Biochemist: The target is a DUF2769 domain-containing protein from Bacillota, possibly a single domain of it: MEEATQPKVCRCLLRDMTGENDYLRSVERYRATMPRRLRTPDALYETRLACCRDCEALQNGTCMQCGCYVEMRAARSDMHCPLTEPRW

The starting minibinder is: GKSKEEIFDELMEKYRPEIKKTLFEIFPEYNDEGFENEYEFAKAHIKNYLKINKSKEEKIEFVKNDFFPPAIREVMVEFLKELLKLLQ

In silico complex, binder last:
Amino acid sequence: MEEATQPKVCRCLLRDMTGENDYLRSVERYRATMPRRLRTPDALYETRLACCRDCEALQNGTCMQCGCYVEMRAARSDMHCPLTEPRW
Amino acid sequence: GKSKEEIFDELMEKYRPEIKKTLFEIFPEYNDEGFENEYEFAKAHIKNYLKINKSKEEKIEFVKNDFFPPAIREVMVEFLKELLKLLQ
């Protein structure tokens, strides 16, 4: 049953949301321009995002532990999941 | 009195010229449409930090460390500090 007064939240990445998504385009641009040594390699990046996709903290592309778009945070090779017990 | 949404929107408009100046200094190839896309992304991104169940100090620290693009990070920290004061 949908709540009539509040928009429905989705446990989804930006890439999983329907419609045009200029935010995803911005994320991909920032990721592409990062220094290469600081950018998470593609295989690890997808592994990190798969972890986030199954996490209760994910809402509309953001992690509710830190407020960051997970596609941005996971792209940084020097970062880890913000949970007390990190999933990546 | 003004709603929280009106306060947010008005403060974003106050910060818009500094955000624009900072982005164009780093990315002089931006045109008006490119700026509008990045401005809307910055608004959506900072709203995510408002939603997390963390203290004001923790939210500011996440923006300091994680906000993208890095070029406007300091501007957005100043924005968030002023916004949280206005919303208290």

Structural biologist: Nothing here is measured; all structures and outcomes are computed predictions.

Biochemist: Take binder mutations N37K and K51F together, N37→K + K51→F. The original residues only graze target D22 and M64, respectively. Does this mutant hold the target as well as before?

Structural biologist: No, it is predicted to hold far less well. No reliable pose emerges, so contacts can't explain it. The starting design remains the parent, which only an improved mutant replaces.

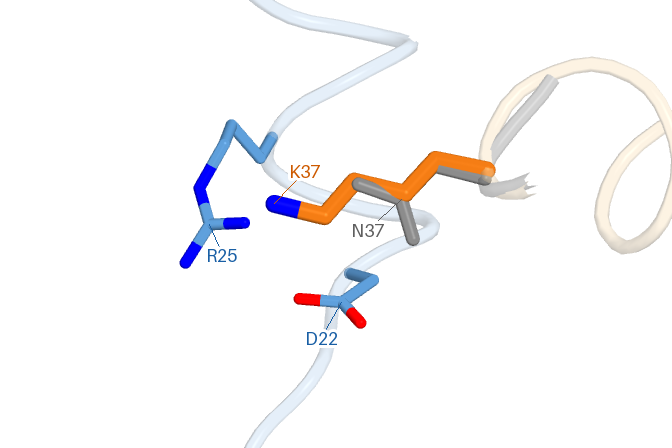
Binder N37→K overlaid on the parent's pose, with the old side chain gray, the new one orange, and target D22 and R25 blue. The close-ups each come from a single predicted structure, whose polar contacts are dashed; the text goes by what most predictions agree on, which may be fewer bonds.

Biochemist: Binder loop residue F68 rests against target Y30. Is F68→Y a gain-of-binding mutation?

Structural biologist: No, it loses predicted binding. Tyrosine keeps that contact and adds target M72, but its hydroxyl may be costly to bury there.

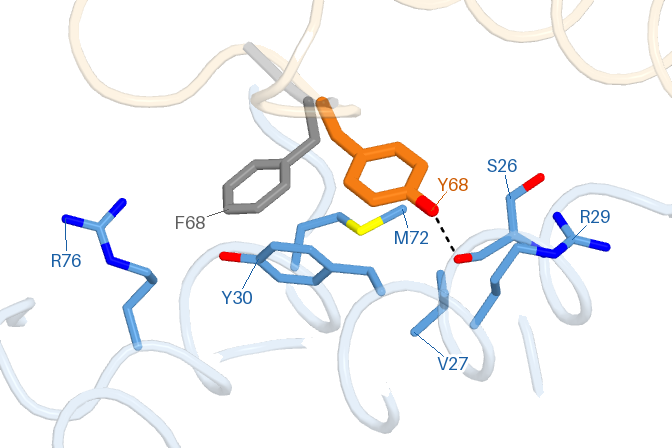
F68→Y among target residues including Y30, M72 and R76.

Biochemist: Binder loop residue K54 brushes target Q65, and F62, in helix 3, meets target C66. Is K54→A + F62→H likely to harm binding?

Structural biologist: Yes, it is predicted to be harmful. Neither replacement keeps a steady contact. Losing phenylalanine's hydrophobic packing may matter, though the mutations aren't separated.

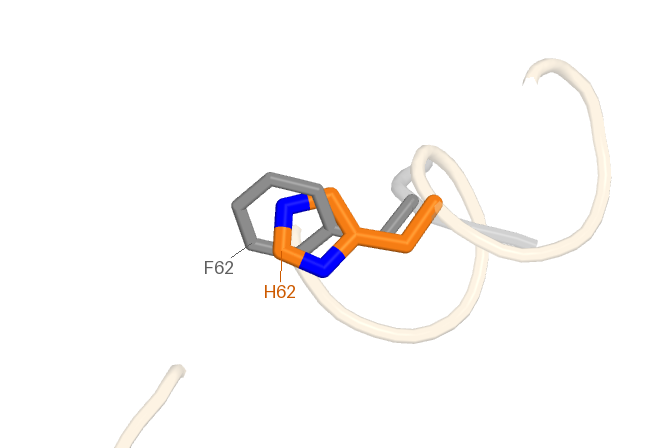
F62→H, with the parent overlaid on the new pose and no target residue close enough to draw.

Biochemist: Binder F27, in a loop, and N37, in helix 2, skim target R29 and D22, respectively. Would I regret ordering F27→N + N37→M?

Structural biologist: No, predicted binding improves, and this becomes the parent. N27 lightly touches target R37 and L38, while M37 lies against target S26, R29 and Y30. Binder E33 also gains a salt bridge to target R29. Flexible methionine plausibly fits along that target helix, but either mutation could contribute.

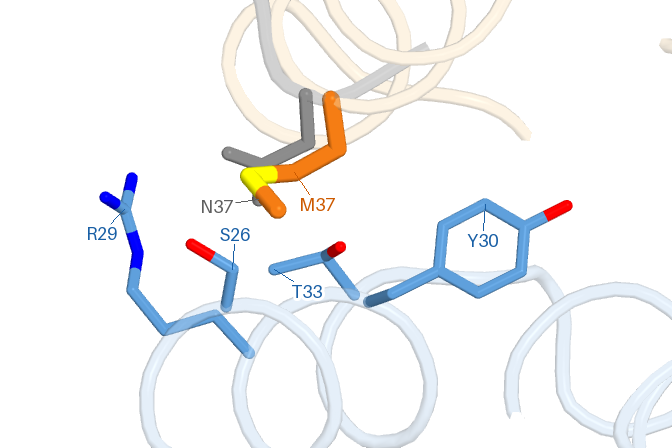
N37→M beside target S26, R29, Y30 and T33, with the parent overlaid on the new pose.

Biochemist: In binder helix 2, N48 hydrogen-bonds to target G67's backbone; loop residue I52 contacts target C66. Rate N48→E + I52→W as positive, negative or null for affinity.

Structural biologist: Strongly negative in the prediction, with no convincing pose. Glutamate cannot donate a hydrogen bond as asparagine can, and tryptophan may crowd the target loop.

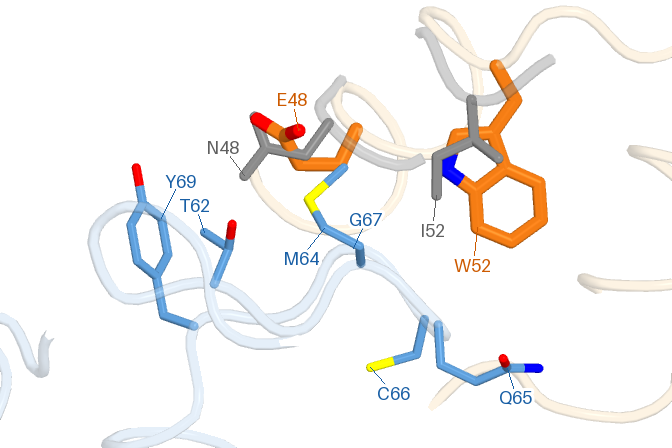
N48→E + I52→W by target residues including C66, G67 and Y69.

Biochemist: Binder N27 only just reaches target R37 and L38. Does N27→Y hold on as well as the parent?

Structural biologist: Yes, about as well, by prediction. Tyrosine leans on target L38, apparently to little benefit, so N27 stays.

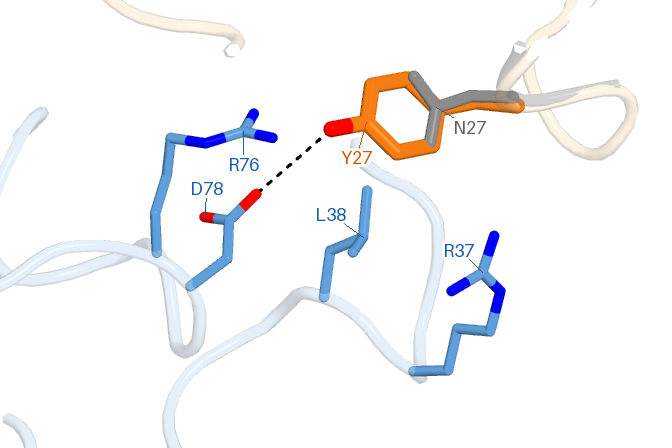
N27→Y near target R37, L38, R76 and D78.

Biochemist: In binder helix 2, G34 grazes target T33, and N48 bonds to target G67's backbone. Should G34→D + N48→E count as gaining binding?

Structural biologist: No, predicted binding falls sharply, leaving the pose uncertain. Both mutants containing N48→E fare badly, which casts suspicion on it without isolating it.

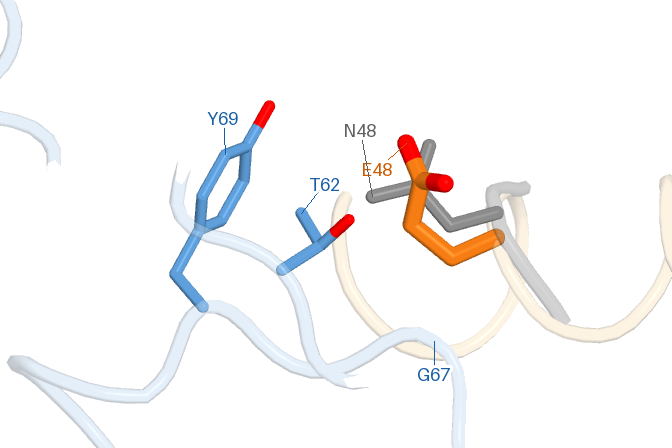
N48→E overlaid on the parent's pose, near target T62, G67 and Y69.

Biochemist: The binder's loop residue Y30 touches target P35 and L38 and hydrogen-bonds to target R76. Binder F68 contacts target C68, M72, R73, R76 and M79. Is Y30→V + F68→Y likely to be harmful?

Structural biologist: Yes, severe harm is predicted. The pose shifts, V30 has no steady contact, and Y68 meets target Y30, M34, M72 and R76. Valine lacks tyrosine's reach and hydroxyl, which probably compounds the earlier cost of F68→Y.

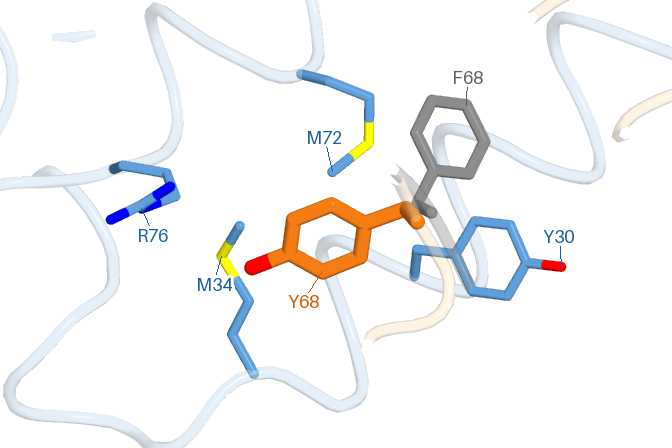
F68→Y with target Y30, M34, M72 and R76, the parent overlaid on the new pose.

Biochemist: E38, in binder helix 2, hydrogen-bonds to target Y30 and forms a salt bridge with target R76. Would I regret ordering E38→F?

Structural biologist: Probably; modelled binding gets much worse, without a dependable pose. Phenylalanine can make neither polar interaction, suggesting the carboxylate is an anchor.

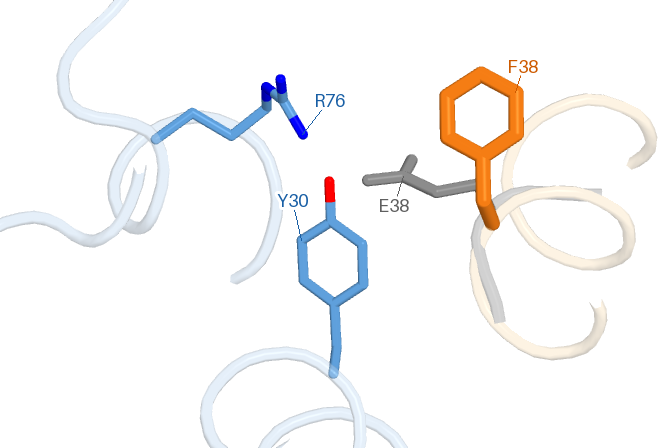
E38→F overlaid on the parent's pose, beside target Y30 and R76.

Biochemist: Binder loop residue P69 brushes target R76. How do you rate P69→W for affinity?

Structural biologist: Negative, as computed. Tryptophan lies against target R76, but binder D66 loses its salt bridge to target R73, and binder F68 leaves target C68 and M72. Replacing rigid proline with a bulky ring may distort the loop.

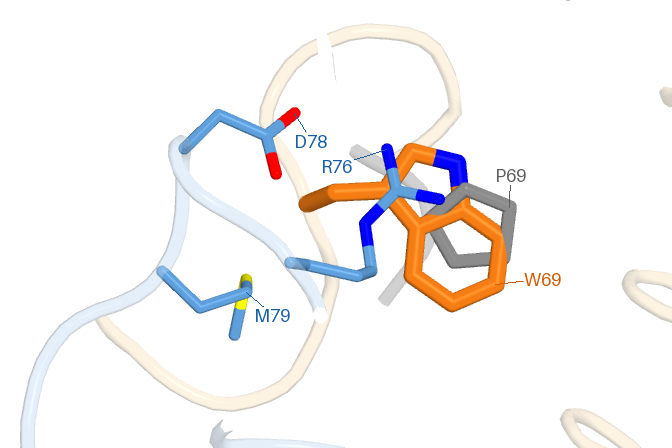
P69→W near target R76, D78 and M79.

Biochemist: Binder M37 sits against target S26, R29 and Y30. Does M37→E hold on as well?

Structural biologist: No, its predicted hold is weaker. Glutamate forms salt bridges with target R25 and R29, but the pose shifts and binder E29 loses its bridge to target R37. The new charge pairs apparently don't replace methionine's packing.

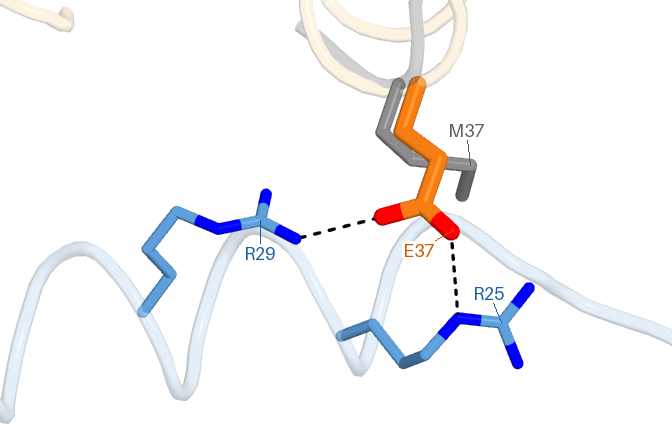
M37→E with target R25 and R29, the parent overlaid on the new pose.

Biochemist: Binder E29, in a loop, pairs with target R37, and E33, in helix 2, with target R29. Is E29→K + E33→D a gain-of-binding mutant?

Structural biologist: No, a large loss is predicted, and no trustworthy pose appears. Lysine may repel its arginine neighbour, while the shorter aspartate may not reach its partner.

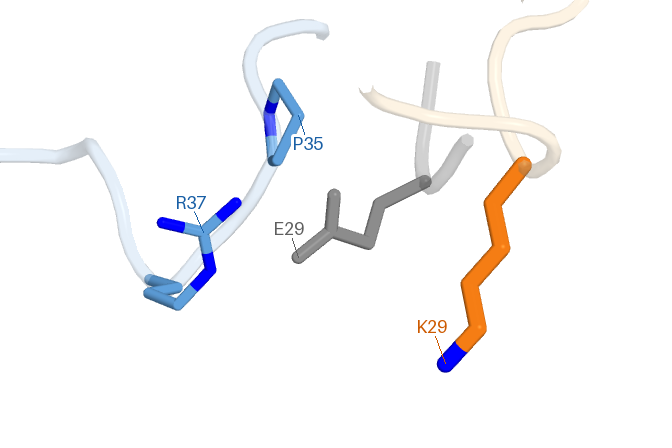
E29→K overlaid on the parent's pose, near target P35 and R37.

Biochemist: E40, in binder helix 2, makes no consistent target contact. Is E40→L likely to hurt binding?

Structural biologist: No, it is expected to help, and it joins the parent. Leucine makes no steady contact here either, so contacts don't explain the gain. It might stabilize the helix.

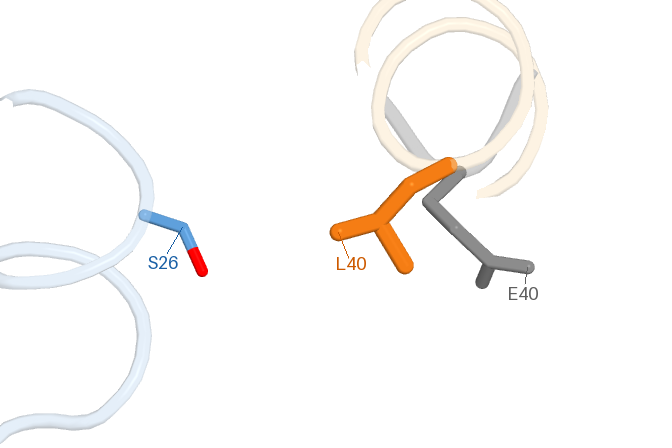
E40→L near target S26.

Biochemist: Binder loop residue F67 scarcely reaches target M79. Is F67→L an order I'd regret?

Structural biologist: No, computed binding improves, so it is carried forward. L67 nestles against target C66 and makes a backbone hydrogen bond with target R73. Binder F41 gains target V27 and Y69, although binder F68 loses target C68 and M72. The smaller side chain may let the loop settle better.

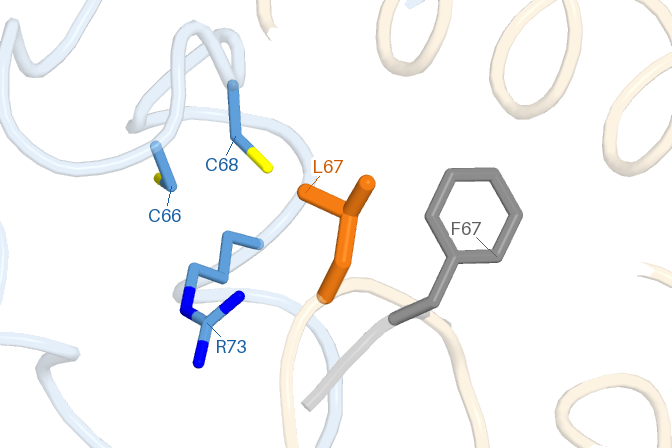
F67→L beside target C66, C68 and R73.

Biochemist: Binder E33 touches target T33 and has that salt bridge to target R29. Is E33→Y positive, negative or null for affinity?

Structural biologist: The prediction is strongly negative. Tyrosine still touches target R29 but cannot form the salt bridge, which likely matters more than packing here.

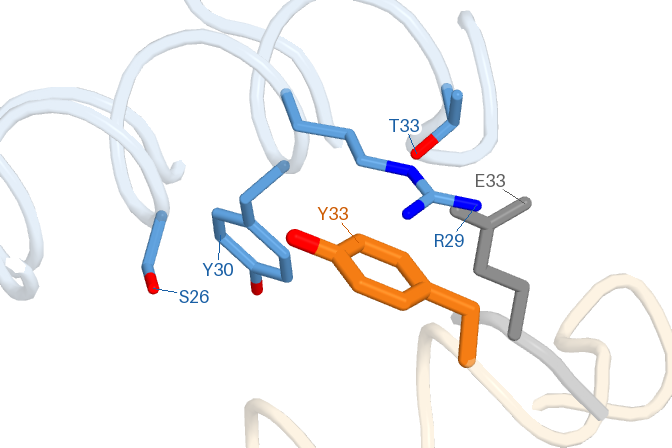
E33→Y among target S26, R29, Y30 and T33.

Biochemist: Binder F62 now contacts target C66 and P82. Does F62→V keep the parent's grip?

Structural biologist: No, it is predicted to hold less well. Valine loses both contacts, probably because it is too short. Histidine also lost contact here, suggesting that size and hydrophobicity both count.

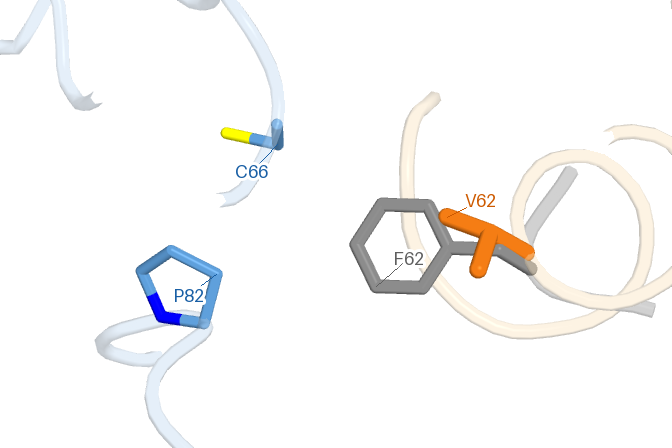
F62→V near target C66 and P82.

Biochemist: Which design is best overall?

Structural biologist: The one carrying F27→N + N37→M + E40→L + F67→L, predicted to bind far better than the start, with a well-defined interface: GKSKEEIFDELMEKYRPEIKKTLFEINPEYNDEGFEMEYLFAKAHIKNYLKINKSKEEKIEFVKNDLFPPAIREVMVEFLKELLKLLQ

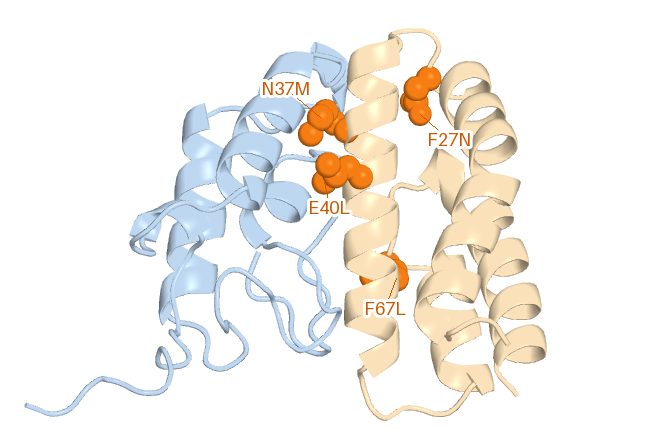
The final complex, with the target pale blue, the binder pale orange and the mutated side chains as orange spheres.

Biochemist: What does this target want from a binder?

Structural biologist: The predictions favor acids facing its arginines: binder E29, E33, E38 and D66 pair with target R37, R29, R76 and R73, respectively. Single mutations support E33 and E38 most directly.

They also favor hydrophobic side chains in two places. Binder M37, L40 and F41 together cover the target helix from Y23 to Y30, with L40 reaching target Y23 in the final model. Binder I52, F62 and L67 gather around target C66, with a large ring preferred at 62 and leucine at 67. Binder Y30 and N48 supply hydrogen bonds that look worth keeping, though neither is mutated alone.

In the binder, the predictions argue against aromatics at 33 or 38, charge at 37, tyrosine at 68 and tryptophan at 69. A new contact appears to be worth little if it costs established ones.